Shaping a minibinder for a bacterial CENP-V/GFA domain

The site on this bacterial CENP-V/GFA domain-containing protein posed a problem of mixed chemistry. Oily side chains lay among charged loops, and a binder covering the former risked stripping water from the latter without supplying new partners. All structures and binding outcomes here came from computation, and none was measured.

Target sequence: MFNAECHCGNVKLAAKEPPPSLTSCDCSICNRMGALWAYYLSESVEIETSHTNFASYSWGEKSIDFHHCTNCGCVTHYTSIQENGDRLTAINARMASPADIDSIPVRRFDGAVSWKYLDDTNA

Starting binder, 63 residues: SLPSYFERLRKAKSYEELKEAMPEIFRELRENGAFDNGSGSAIAQELIIYAQHLLAKFALANQ

In silico complex, binder last:
């Protein structure tokens, strides 16, 4: 199990397995949010709200929605807006207990310049 | 144009195709000044996150 929630507990997210790694992207929006992304197919993520909906931020082509709790402001996840194909949900692992993520390797993605994972040894 | 870059990324059907397309698209954007202003930067940043989304999709499919 991998469980995450915003600070006030309104938005709760769950996946059956922890991610094999977390992504730290340094592009402008990800850096400002301080997020650590755990990627899942959207159908594998359960999302519940206890008393209010989360809100969304998107721009440009509006291919990506960043979601945050309207009570406490935490960015809990983002989703892709897909026309055809699988939807992806990125859980912000900052919303998980530090103890639950401290053993998960963090991969740094250079979203500002090179557009590569810094540890990519690709074949 | 920036919309055509989203189309080029959407056409990738494998991790390898995406890895070949991403550096070229983003080099072109940088050379054309897309990262020099807020408006162009905002669209370029959405493209960055979308490409990251596609990388994750293909990585999940390879498991």
């Amino acid at each position: 199990m991998f469980n995450a929630e915003c600070h006030c507990g309104n938005v709760k997210l769950a996946a059956k397995e922890p991610p094999p790694s977390l992504t730290s992207c340094d592009c402008s929006i990800c850096n400002r949010m301080g997020a650590l992304w755990a990627y899942y197919l959207s159908e594998s993520v359960e999302i519940e709200t206890s008393h209010t909906n989360f809100a969304s931020y998107s721009w440009g082509e509006k291919s990506i929605d960043f979601h945050h709790c309207t009570n406490c402001g935490c960015v809990t996840h983002y989703t892709s807006i897909q026309e055809n194909g699988d939807r992806l949900t990125a859980i912000n692992a900052r919303m998980a207990s530090p103890a639950d993520i401290d053993s998960i390797p963090v991969r740094r993605f250079d979203g500002a310049v090179s557009w590569k994972y810094l540890d990519d040894t690709n074949a | 144009s920036l919309p055509s870059y989203f189309e080029r990324l959407r056409k990738a059907k494998s991790y390898e195709e995406l890895k070949e397309a991403m550096p070229e698209i983003f080099r072109e954007l940088r050379e054309n000044g897309a990262f020099d202003n807020g408006s162009g930067s905002a669209i370029a940043q959405e493209l960055i996150i979308y490409a990251q989304h596609l990388l994750a999709k293909f990585a999940l499919a390879n498991q």

Each round changed two binder residues in the incumbent, the best design so far. The starting design could not be placed reliably on the target.

Round 1. F26W enlarged a ring in helix 2, and L55K put a charge in helix 3. Neither old residue had known partners. Predicted binding was reduced, and the placement stayed uncertain, leaving no contacts to explain why.

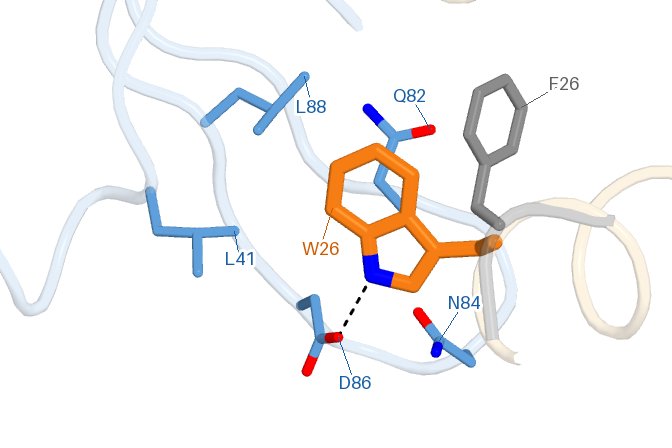
F26W (old side chain gray, new orange) near target Leu41, Gln82 and Leu88 (blue), with the old binder overlaid on the new pose. The close-ups each come from a single predicted structure, whose polar contacts are dashed; some don't hold up in repeat predictions, and the text doesn't count them.

Round 2. K19Y traded a charge for a ring in helix 2, while L60K charged an oily position in helix 3. The original contacts were unknown. The variant was inferior by the score and likewise lacked a dependable pose.

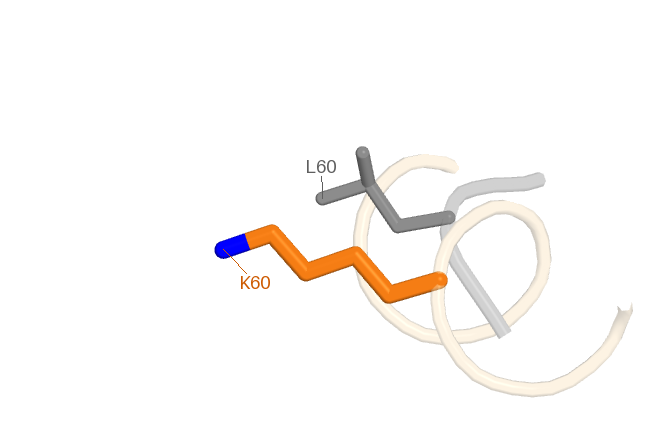
L60K, with the old binder overlaid on the new pose and no target residue close enough to draw.

Round 3. A51G and A56K replaced two helix 3 alanines with no established contacts. Predicted binding fell, and no pose settled. Glycine tends to loosen helices, which may have contributed.

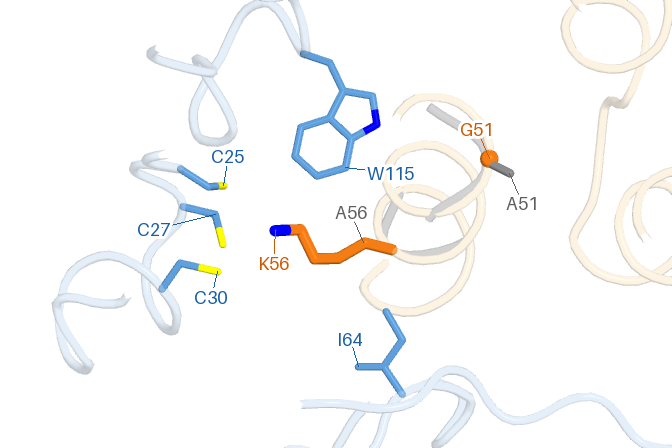
A56K and A51G with target Cys25, Cys27 and Trp115, the old binder overlaid on the new pose.

Round 4. I48L and Q52L put leucines at two helix 3 positions whose partners were undefined. By the score, the result was inferior. The more hydrophobic helix still had no clear place on the target.

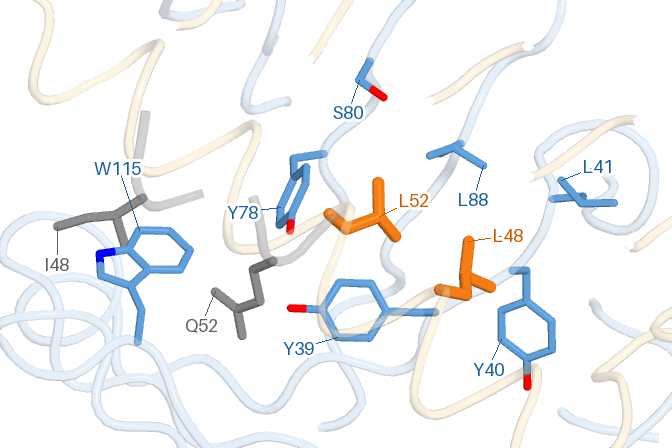
Q52L and I48L with target Tyr39, Tyr78 and Trp115.

Round 5. E46R reversed a charge and A51Y added bulk, both in helix 3, where no contacts could be assigned. The pair reduced predicted binding, and the uncertain pose offered no reason.

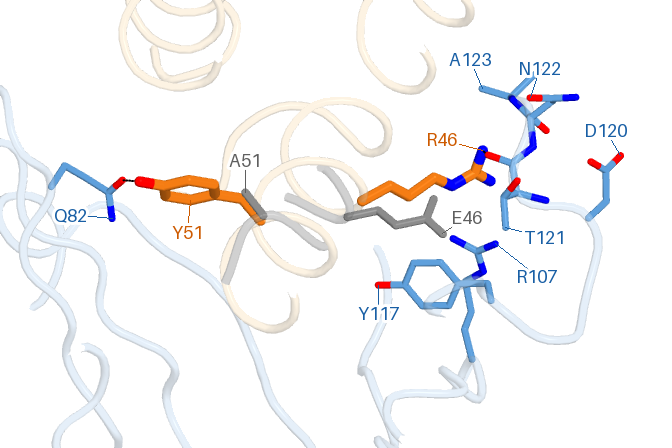
E46R and A51Y with target Gln82, Arg107 and Asp120, the old binder overlaid on the new pose.

Round 6. E46R returned alongside Y50V, which removed a helix 3 ring. What either original touched was unknown. This variant proved inferior by the score, with its position unresolved. Both charge reversals had lost, though neither was tested alone.

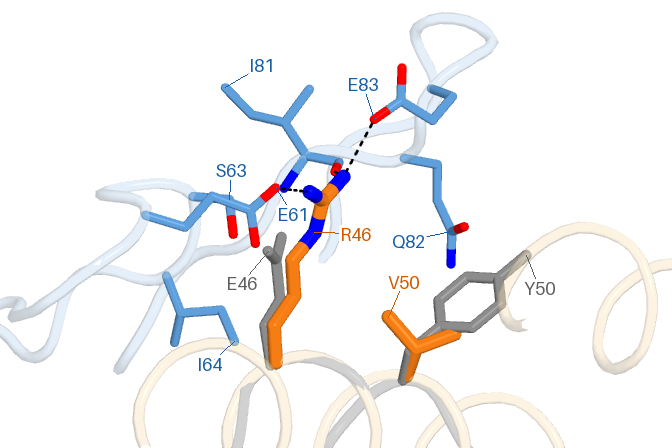
E46R and Y50V with target Glu61, Ser63 and Ile64, the old binder overlaid on the new pose.

Round 7. R30Q neutralized a helix 2 charge, and L60F made a helix 3 side chain aromatic. Neither original had identifiable partners. Predicted binding was reduced, with no trustworthy interface to interpret.

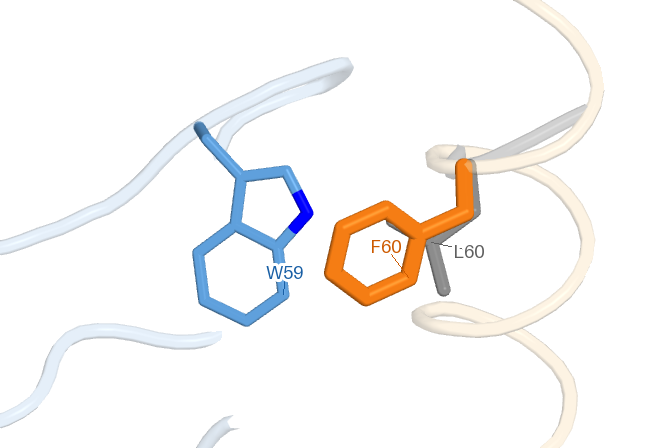
L60F near target Trp59, with the old binder overlaid on the new pose.

Round 8. K19R in helix 2 and E46D in helix 3 kept both charges but altered their shape and reach. The old contacts were undetermined. The score put this design below the incumbent, and its docking remained doubtful.

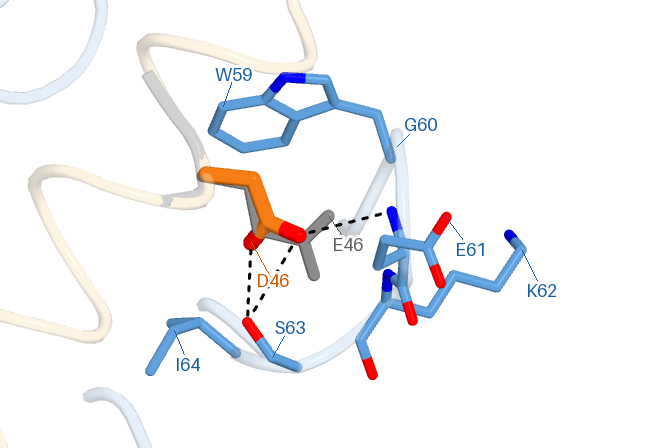
E46D beside the target stretch from Trp59 to Ile64.

Round 9. F6Q swapped a helix 1 ring for an amide, and F26Y added a hydroxyl in helix 2. Neither phenylalanine had known partners. Predicted binding declined for reasons the unsettled pose could not reveal.

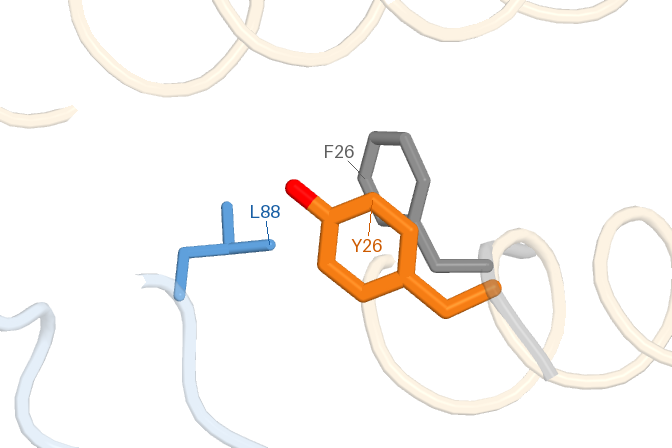
F26Y near target Leu88, with the old binder overlaid on the new pose.

Round 10. I48A and A56G trimmed two helix 3 side chains of unknown interface role. The outcome was inferior by the score, again without a firm pose. Lost hydrophobic surface or a floppier helix might have been responsible.

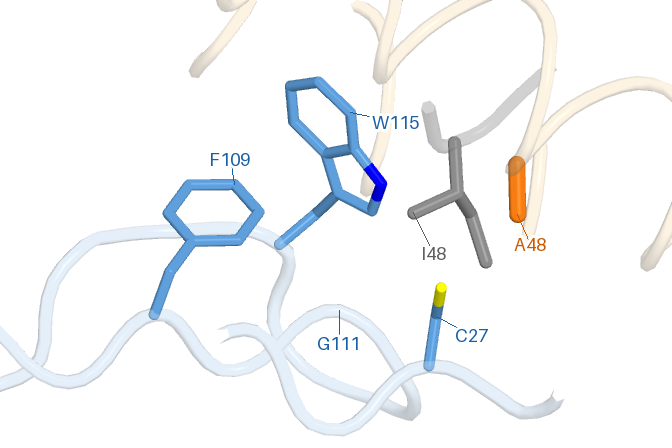
I48A with target Cys27, Phe109 and Trp115.

Round 11. K19L removed a helix 2 charge, and I48N made a helix 3 position polar. The old residues had no assignable contacts. Predicted binding was reduced. With the placement still uncertain, neither replacement could be singled out.

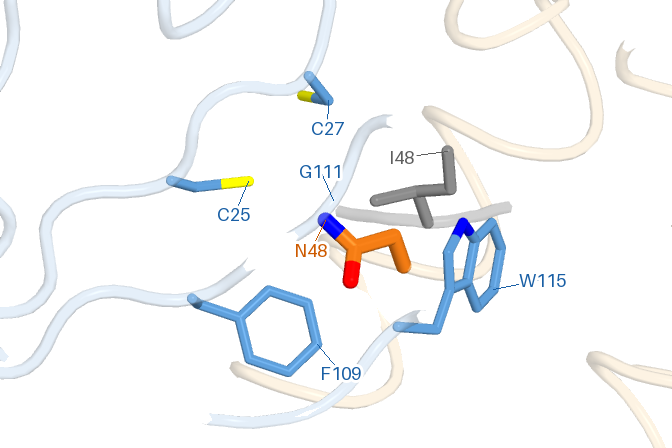
I48N with target Cys25, Cys27, Phe109 and Trp115.

Round 12. F26R exchanged a helix 2 ring for a long cation, and H53Y enlarged a helix 3 ring. Neither old residue had known partners. Predicted binding improved greatly, and the variant became the incumbent, now with a defined pose. Binder Arg26 lay against target Ser114 and Trp115. Binder Tyr53 nestled among target Ile64, Tyr78, Ser80, Glu83 and Leu88, hydrogen-bonding to Glu83 and the Leu88 backbone. Both side chains combined packing surface with a polar tip, which probably suited this mixed site, but their contributions could not be separated.

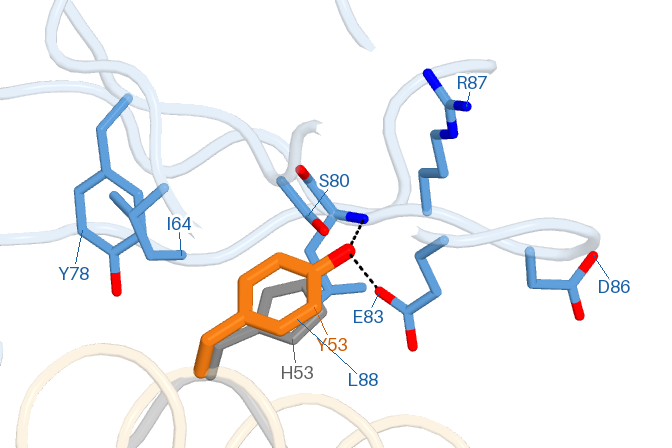
H53Y among target Ile64, Tyr78, Ser80, Glu83 and Leu88.

Round 13. I25N in helix 2 and F35L in a loop altered two residues that only grazed target Trp115. The design was inferior by the score. Both new residues still brushed that ring, so local contacts explained little. Elsewhere, binder Ala44, Ile49 and Leu55 gained contacts, while binder Phe6, Tyr50 and Leu60 lost target Ser63, Ile64 and Tyr39, respectively. The replacements may have shifted the helices.

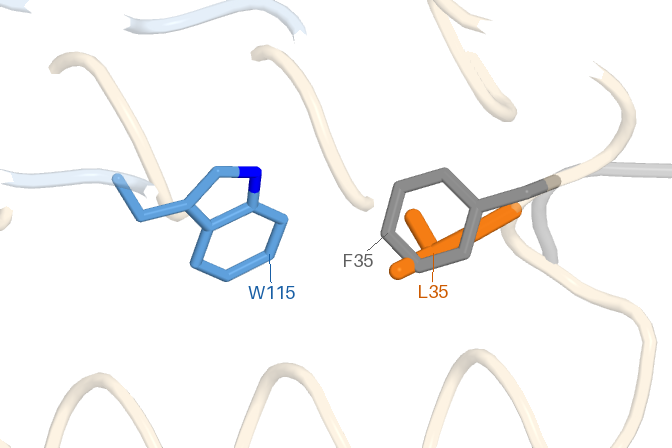
F35L beside target Trp115.

Round 14. Y50F removed a hydroxyl and A56W added a large ring, both in helix 3. Binder Tyr50 had touched target Ser63 and Ile64, and binder Ala56 had touched target Tyr39. Predicted binding was sharply reduced. Binder Trp56 reached target Tyr39, Tyr40, Leu41 and Leu88, while binder Phe50 met target Gln82 instead. Despite new polar links elsewhere, binder Phe6 lost target Glu61 and Ser63, and binder Arg26 lost target Ser114. The bulky indole may have levered the binder out of position, so added contacts did not mean a better fit.

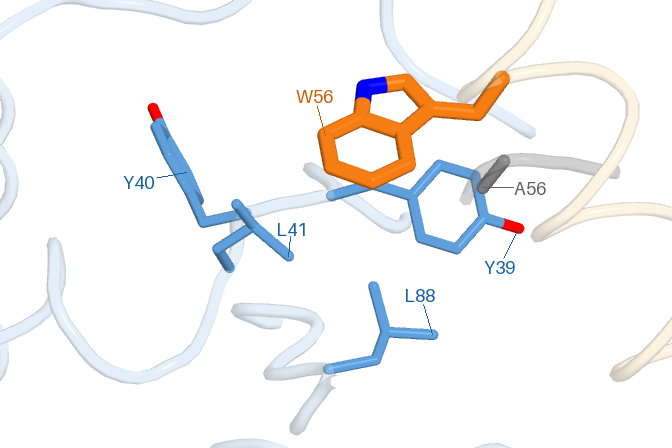
A56W against target Tyr39, Tyr40, Leu41 and Leu88.

Round 15. Q45D and I49V shortened two helix 3 side chains, the first becoming acidic. Binder Gln45 had touched target Ser28, and binder Ile49 had touched target Cys27, Ile29, Ile64, Phe66 and Tyr78. Predicted binding improved, and both replacements joined the incumbent. Binder Asp45 hydrogen-bonded to the backbone of target Ser28 and Ile29, plausibly capping the start of that helix, where exposed amides welcome a carboxylate. Binder Val49 retained target Ile64, Phe66 and Tyr78, perhaps leaving room for that approach. Binder Met22 also gained target Phe109, and binder Arg26 exchanged its contact with target Ser114 for a backbone hydrogen bond to Val113.

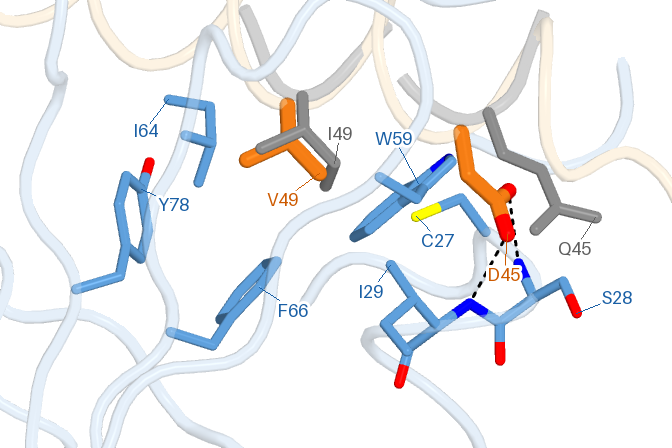
I49V and Q45D with target Ser28, Ile29, Ile64, Phe66 and Tyr78.

Round 16. I48N and Y50F, both in helix 3, were now combined. Binder Ile48 had rested on target Cys27, Phe109 and Trp115, and binder Tyr50 on target Ser63 and Ile64. The variant was superior by the score, and both replacements were kept. Binder Asn48 retained only target Trp115, while binder Phe50 kept both partners, so these contacts did not explain the gain. Binder Pro23, Ile25 and Leu55 newly packed against target Lys116, Trp115 and Tyr117, respectively, suggesting a closer fit along that strand. Each replacement had lost earlier with another partner and background, a warning against judging one member of a pair.

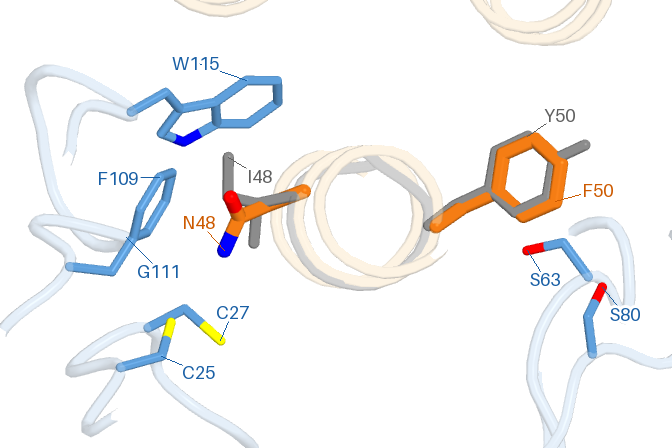
I48N and Y50F with target Cys27, Ser63, Phe109 and Trp115.

The round 16 design was the best overall, carrying F26R, Q45D, I48N, I49V, Y50F and H53Y. Its interface was modelled with confidence, and its predicted binding far exceeded that of the start.

Final binder: SLPSYFERLRKAKSYEELKEAMPEIRRELRENGAFDNGSGSAIADELNVFAQYLLAKFALANQ

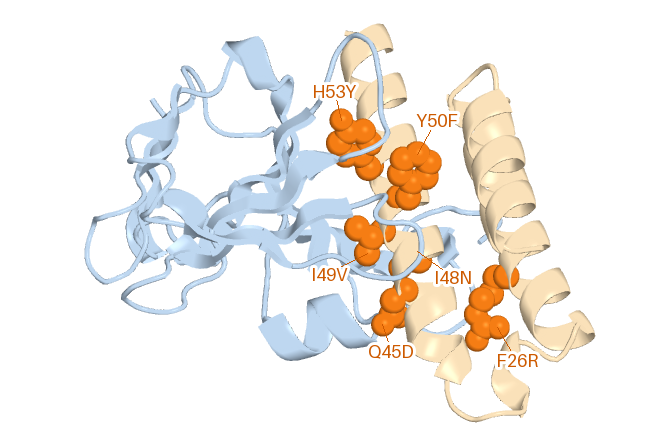
The final complex, with the target pale blue, the binder pale orange and side chains that differ from the start as orange spheres.

The predictions favored a binder whose helix 3 carried most of the interface. Binder Val49, Phe50 and Tyr53 covered the patch around target Ile64, calling for a compact aliphatic group, a ring, and a ring able to hydrogen-bond. Acids at binder positions 45 and 46 engaged backbone at target Ser28–Ile29 and Glu61–Ser63. Binder Met22, Ile25, Leu29, Leu47 and Asn48 surrounded target Trp115, with binder Arg26 adding hydrogen bonds to the neighboring backbone. Binder Lys19 and Lys57 formed salt bridges with target Asp120 and Glu83.

The predictions disfavored designs that replaced binder Lys19, Glu46 or Leu60, or that moved Ala51 or Ala56 to either glycine or a large side chain. Those cautions came from paired replacements, mostly without a reliable pose, and so remained tentative. Overall, the modelled target preferred moderate packing edged with well-placed polar groups over added bulk.